Engineer: A lone tryptophan sits among the many acidic residues of this site on an acetyltransferase from Dermabacteraceae. The target sequence is: MAQIVRAHDEHWAQVREIRLRSLSTDPQAFGATWETESTYDEARWRELLTEAAWFLALEDGTPVGVVASRHEADSPEDERELQGMWVAPENRKTGLAQRLTDAVLDWAREDGASTVALYVSPASKPAIALWESLGFTDTGERWQVDDEDPSTTWPKFARPL

The starting design is a 74-residue minibinder: MLELRLPRLGASTAEFELDGRRFTFPVPRGLSERRPRVQWDAVDEDGNEWTARLKLVEVEGDDEALVEVEVERQ

Co-folded model of the target and the binder:
Amino acid sequence: MAQIVRAHDEHWAQVREIRLRSLSTDPQAFGATWETESTYDEARWRELLTEAAWFLALEDGTPVGVVASRHEADSPEDERELQGMWVAPENRKTGLAQRLTDAVLDWAREDGASTVALYVSPASKPAIALWESLGFTDTGERWQVDDEDPSTTWPKFARPL
Amino acid sequence: MLELRLPRLGASTAEFELDGRRFTFPVPRGLSERRPRVQWDAVDEDGNEWTARLKLVEVEGDDEALVEVEVERQ
Repeated sequence: MAQIVRAHDEHWAQVREIRLRSLSTDPQAFGATWETESTYDEARWRELLTEAAWFLALEDGTPVGVVASRHEADSPEDERELQGMWVAPENRKTGLAQRLTDAVLDWAREDGASTVALYVSPASKPAIALWESLGFTDTGERWQVDDEDPSTTWPKFARPL
Repeated sequence: MLELRLPRLGASTAEFELDGRRFTFPVPRGLSERRPRVQWDAVDEDGNEWTARLKLVEVEGDDEALVEVEVERQ
């Protein structure tokens, strides 16, 4: 049974490992790329762990799931953004995504938020169905991710706490 | 193309007029310097559906944003 943990500075290598695996395995699910993040050094990974709340699902010390959440600059004070959710294919449909999401929701409540939001690639239909099953709803807002292509948009989903 | 000042707090809808048409849309909460381009469904006074494209021009204090708006018929 996987253990959900809040990742701290000492987990930087485990976070790096699963984050890079997520970007190489499911590149269409993320705005970030393996090519960029694989160039980050240890100091940068440790810094990322201070900039957001990160959670890992661990099986015998091996990461099998990851998620982060933060208050984004210029976003509403009552909102926290869930980012970078990924569960290894072998571990899907075992409830890990729900358990990782619950950790974010608990953190967001303790951080004073009333809403958690996320942006999801429309190419990731299983992810959209997952978010809906976890109580997130489509807000109707679309983020245009490519400055030169208005048709490339990601829906914003949100849920109350 | 039209420049509007949108509230960032409190308000739930905004209206604007462009080319003789009046549009209503919810004020987007995700517009920021990190995500300066947001799209939303808008409806004109005749009930026609449009895509509104908003581009952040400037954050004006904590409460307002200056945006450019374009609309495209769906």

How do they meet?

Analyst: All structures and binding changes here are computed, and none is confirmed by measurement. An arginine-rich binder loop faces the target's acids, with Arg35 lying against that tryptophan, Trp143. The binder's fourth strand pairs backbone to backbone with target Arg142 and Gln144. Residues we discuss from 72 upward are the target's; lower numbers are the binder's.

Engineer: What does the first trial, Leu9Lys/Trp40His, do to binding?

Analyst: It enhances predicted binding and becomes the current lead. Loop position 9 makes no steady target contact either way, and His40, on the fourth strand, rests against Gly140 and Glu141 as tryptophan does. The contacts don't explain the gain.

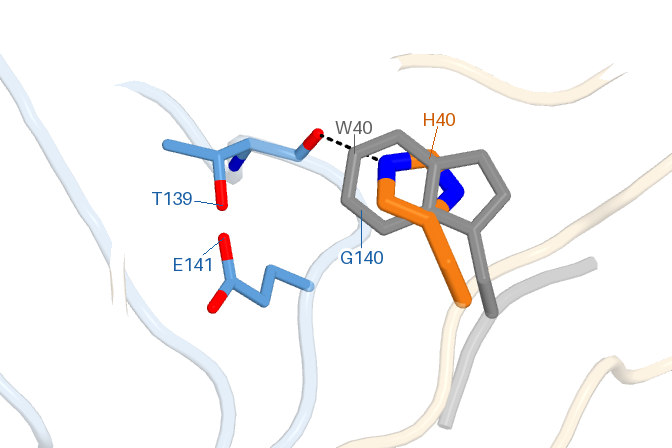
Trp40His near Gly140 and Glu141, with the old side chain gray, the new one orange and target residues blue. Throughout, dashed lines are the polar contacts of just the one model drawn; the discussion ignores those that don't recur across predictions.

Engineer: Is Arg35Asp/Arg53Ile harmful or helpful?

Analyst: Very harmful, by prediction, with no reliable placement on the target. In the current lead, Arg35 forms a salt bridge with Glu81 and lies against Tyr119 and Trp143, while fifth-strand Arg53 touches Pro150. Aspartate probably repels Glu81.

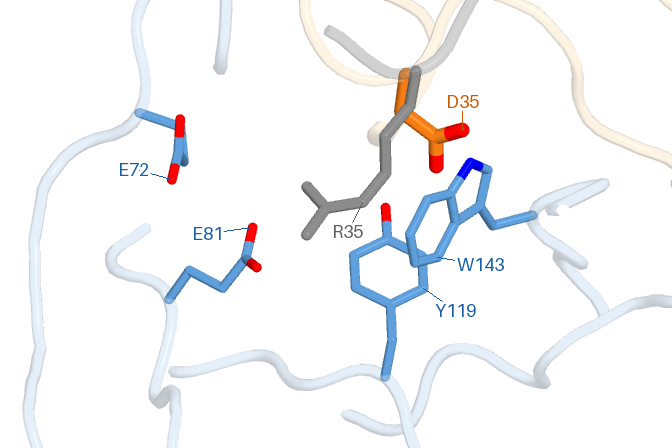
Arg35Asp laid onto the earlier pose, near target Glu81, Tyr119 and Trp143.

Engineer: Is Arg34Tyr/Arg37Trp/Gln39Asp stronger or weaker than the current lead?

Analyst: Predicted to be far weaker, with its position unresolved. Aromatics cannot replace the salt bridges from loop Arg34 to Glu72 and strand Arg37 to Asp147. Aspartate also cannot donate hydrogen bonds like Gln39, whose side chain bonds with Gln144 and the Pro150 backbone.

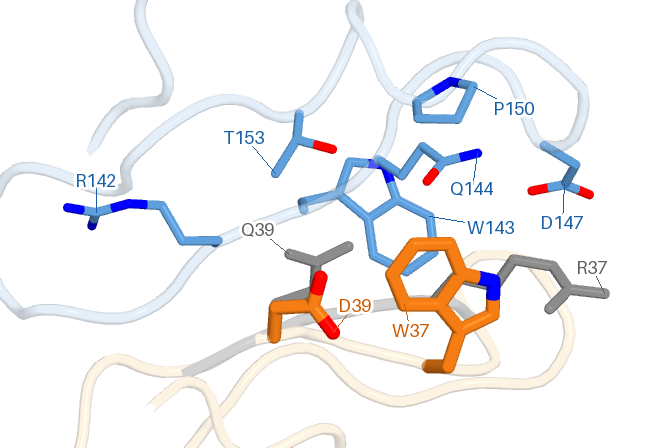
Gln39Asp and Arg37Trp near target Gln144, Asp147 and Pro150.

Engineer: Is Gly30Pro/Ser32Tyr/Arg37His neutral?

Analyst: No, it is computed to be severely detrimental, and no trustworthy complex emerges. Gly30's backbone hydrogen-bonds to Glu141, and proline lacks the amide hydrogen for that. Histidine probably forfeits the Asp147 bridge, while Ser32 has only glancing contacts to lose.

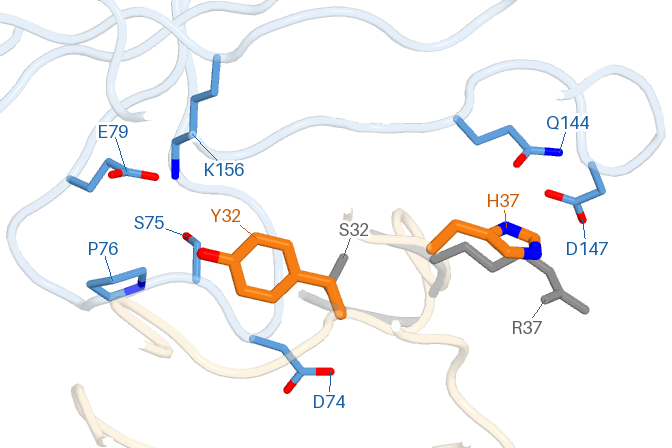
Arg37His and Ser32Tyr with target Asp74, Gln144 and Asp147.

Engineer: Is Gly30Lys/Arg37Tyr likely to hurt the interaction?

Analyst: Yes, it is expected to hurt badly, leaving the binding geometry uncertain. Net charge is preserved, so charge placement near Asp147, or glycine's flexibility beside Glu141, may be what matters.

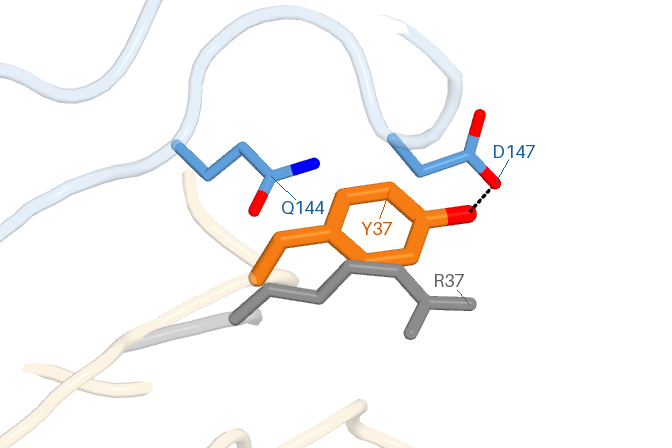
Arg37Tyr beside target Gln144 and Asp147.

Engineer: If the current lead acquires Val38Pro/His40Arg/Val57Glu, which way does binding move?

Analyst: Sharply downward in the prediction, without a dependable pose. Val38 only grazes Glu141 and Arg142, but proline there could distort the pairing strand. Replacing His40 may also disturb packing at Gly140 and Glu141; Val57 has no steady contact.

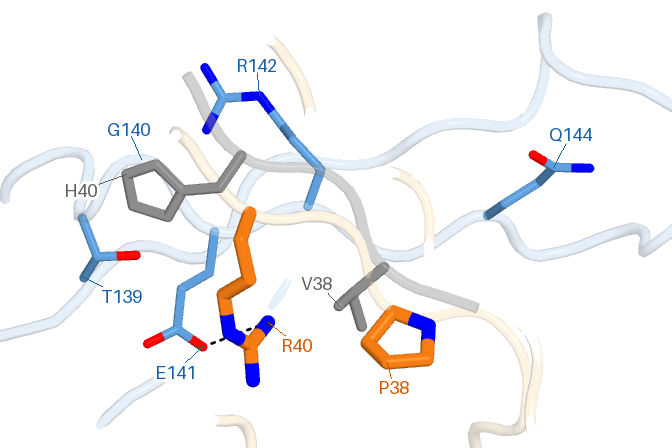
His40Arg and Val38Pro near target Gly140, Glu141 and Arg142.

Engineer: Summarise the consequence of Arg8Ile/Gln39Leu/His40Tyr.

Analyst: Reduced predicted binding. Leu39 keeps the backbone pairing with Arg142 but loses glutamine's side-chain hydrogen bonds, and loop residue 8 loses its bond to Asp74's backbone. Gains, including a hydrogen bond from Tyr40 to Glu141, apparently don't compensate.

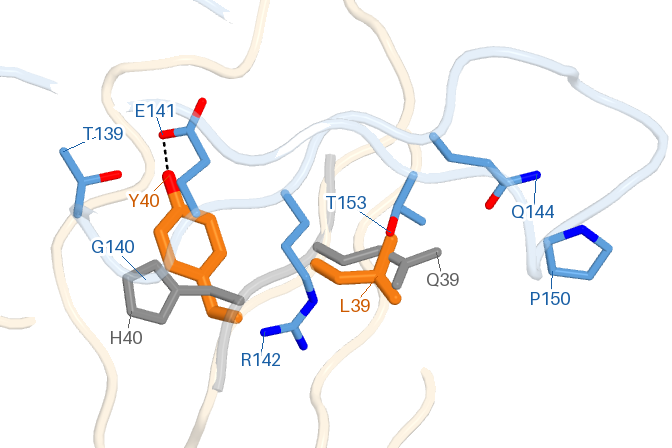
Gln39Leu and His40Tyr near target Glu141, Arg142 and Thr153.

Engineer: Does Glu33Asp/Arg35Ser help or harm the complex?

Analyst: It greatly harms the modelled complex, whose arrangement becomes unclear. Position 33 stays negative, so its likely repulsion with Asp74 goes unrelieved. Serine has neither arginine's charge for Glu81 nor its reach across the aromatic rings.

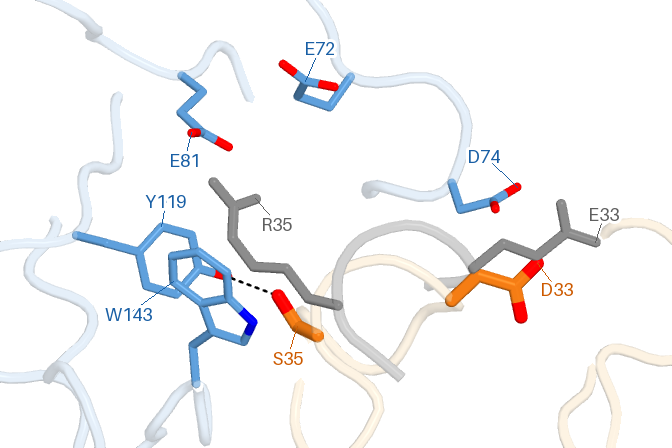
Arg35Ser and Glu33Asp with target Asp74, Glu81 and Trp143.

Engineer: Does Ser32Tyr/Arg34Tyr/Arg35Leu make a stronger or weaker binder?

Analyst: Much weaker, as computed, and it cannot be placed reliably. The cations paired with Glu72 and Glu81 both disappear, which plausibly outweighs any added hydrophobic surface.

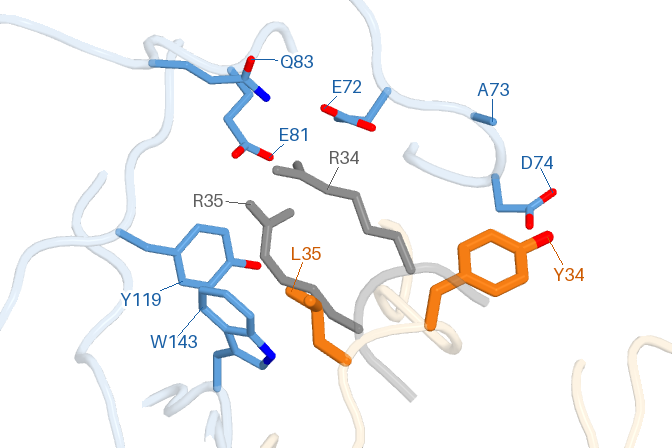
Arg34Tyr and Arg35Leu laid onto the earlier pose, near target Glu72, Glu81 and Trp143.

Engineer: Is Pro28Asn/Arg29Leu/Val38Trp a neutral change?

Analyst: No, predicted binding falls steeply. Trp38 packs broadly, reaching Tyr119, Trp143 and Lys156. However, Leu29 gives up arginine's salt bridges to Asp78 and Glu79, Asn28 only skims Glu141, and Gly30 loses its hydrogen bond there. Extra packing seems a poor trade for that polar network.

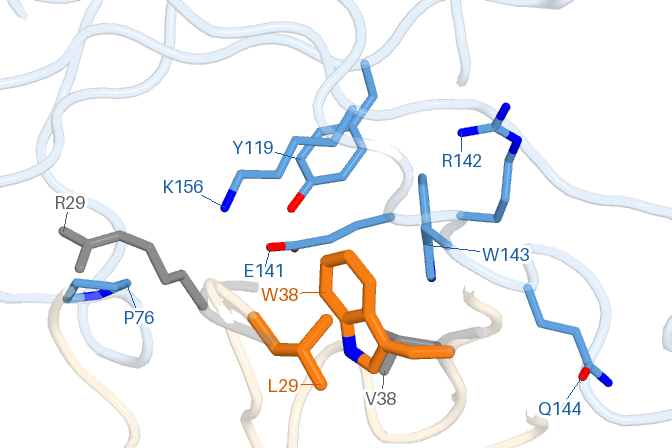
Val38Trp and Arg29Leu with target Tyr119, Glu141 and Trp143.

Engineer: Would Pro28Tyr/Arg35Tyr/Gln39Tyr hurt?

Analyst: Yes, heavily, according to the prediction, which settles on no clear pose. Tyrosine cannot reproduce Arg35's salt bridge, and its ring may fit poorly where Pro28 meets Glu141 or Gln39 bonds to Gln144.

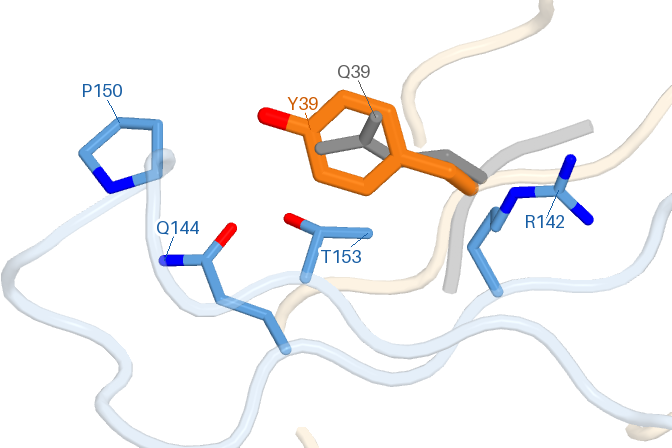
Gln39Tyr near target Arg142, Gln144 and Pro150.

Engineer: Where would Gly30Leu/Arg35Ile take binding?

Analyst: Downward, as modelled. Ile35 still lies against Tyr119 and Trp143 but loses the Glu81 bridge. Leu30 touches Asp74 instead of bonding to Glu141, and Arg29 lets go of Asp78 and Glu141. Either mutation could be responsible.

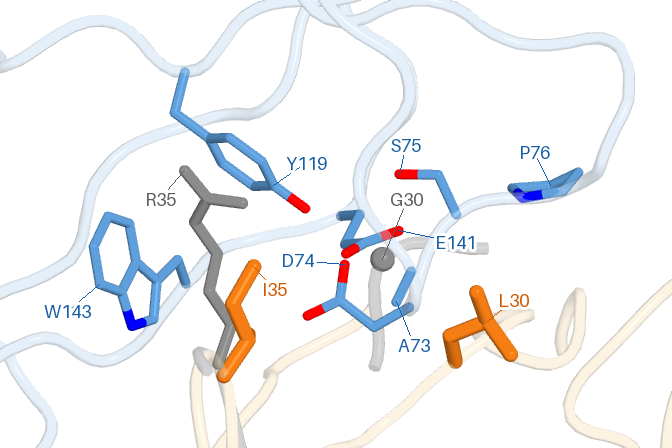
Arg35Ile and Gly30Leu with target Asp74, Tyr119 and Trp143.

Engineer: What is the effect of Glu33Val/Val38Glu/Gln39Ala?

Analyst: Greatly reduced predicted binding, with the placement in doubt. Val33 removes a like charge beside Asp74, but Glu38 may introduce another beside Glu141, and alanine cannot make Gln39's side-chain hydrogen bonds.

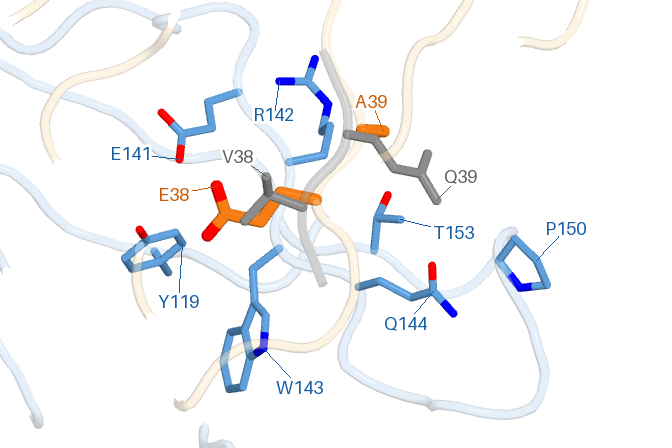
Gln39Ala and Val38Glu laid onto the earlier pose, near target Glu141, Arg142 and Gln144.

Engineer: Is Leu2Ile/His40Met/Val59Arg harmful or helpful?

Analyst: Helpful, by prediction, and it becomes the current lead. On the fifth strand, Val59 merely brushes Asp74, whereas Arg59 packs against it and forms a salt bridge. Met40 retains contact with Glu141, Asp41 gains a bridge to Arg142, and position 2 stays out of contact. Better charge pairing is a plausible cause, though no mutation is isolated.

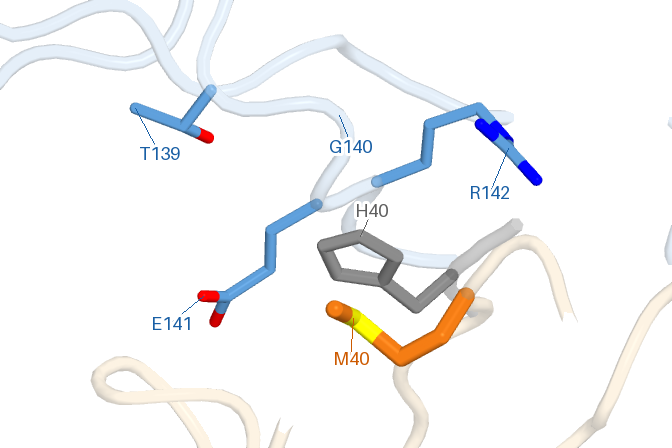
His40Met near target Gly140, Glu141 and Arg142.

Engineer: Is Pro28Ile/Arg29Asp/Gly30Ile stronger or weaker than that lead?

Analyst: Expected to be far weaker, with no credible docking. All three original residues contact Glu141, and Asp29 would bring negative charge to where arginine pairs with Asp78 and Glu79.

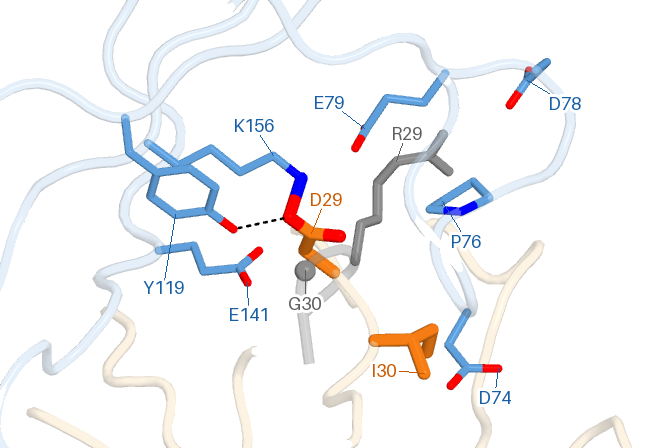
Arg29Asp and Gly30Ile near target Asp78, Glu79 and Glu141.

Engineer: Is Thr24Ser/Pro26Gln/Glu64Arg neutral for binding?

Analyst: No, it is predicted to be beneficial and becomes the current lead. These positions, on the third and sixth strands, make no steady target contact before or after. Elsewhere, Arg8 trades its Asp74 bond for backbone pairing with Glu77, Lys9 touches Asp78, and Gly10's backbone bonds to Asp78. The benefit may be indirect, through loop positioning or a more positive overall charge.

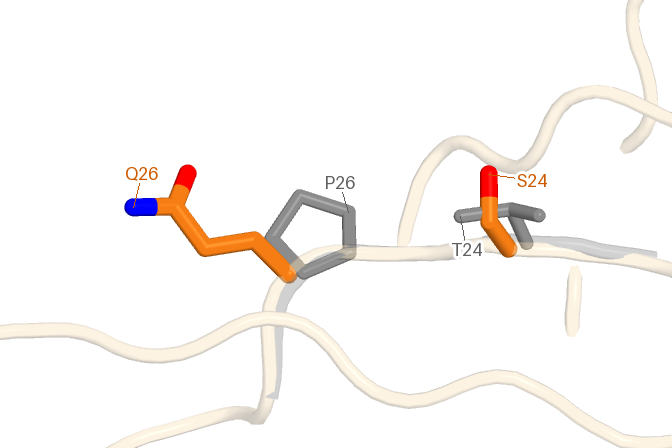
Thr24Ser and Pro26Gln, with no target residue close enough to draw.

Engineer: Is Arg8His/Gly10Asn/Pro28His likely to hurt?

Analyst: Yes, the computed loss is large. The backbone hydrogen bonds from positions 8 and 10 vanish. His28 gains bonds to Thr139 and Glu141, but Arg29 loses its salt bridges, suggesting that the loops shift unfavorably.

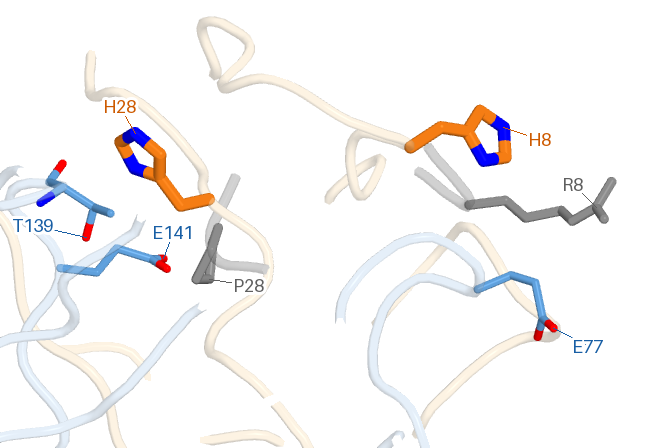
Pro28His and Arg8His with target Glu77, Thr139 and Glu141.

Engineer: Which design is best overall?

Analyst: The one carrying Leu2Ile/Leu9Lys/Thr24Ser/Pro26Gln/Trp40Met/Val59Arg/Glu64Arg. It is predicted to bind far better than the start, with a confidently modelled interface: MIELRLPRKGASTAEFELDGRRFSFQVPRGLSERRPRVQMDAVDEDGNEWTARLKLVEREGDDRALVEVEVERQ

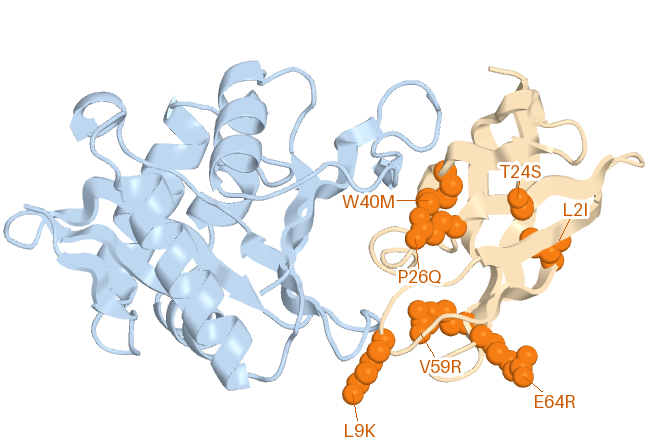
The final complex, with the target pale blue, the binder pale orange and side chains that differ from the start as orange spheres.

Engineer: What does this target want from a binder?

Analyst: The predictions favor arginines matched to its acids: Arg29 for Asp78 and Glu79, Arg34 for Glu72, Arg37 for Asp147, and Arg35 for Glu81 and the Tyr119 and Trp143 rings. Arg59 suits Asp74, ending up hydrogen-bonded to its backbone.

They also favor an intact fourth strand along Arg142 and Gln144, with glutamine's amide at 39 and a packing side chain such as methionine at 40. In the loops, they favor Pro28 and Gly30 beside Glu141, and backbone bonds from Arg8 and Gly10 to Glu77 and Asp78.

They disfavor removing those arginines, adding acids near the target's own, enlarging the loop glycines or putting proline in the pairing strand. Because every trial combines mutations, each single-position preference remains an inference.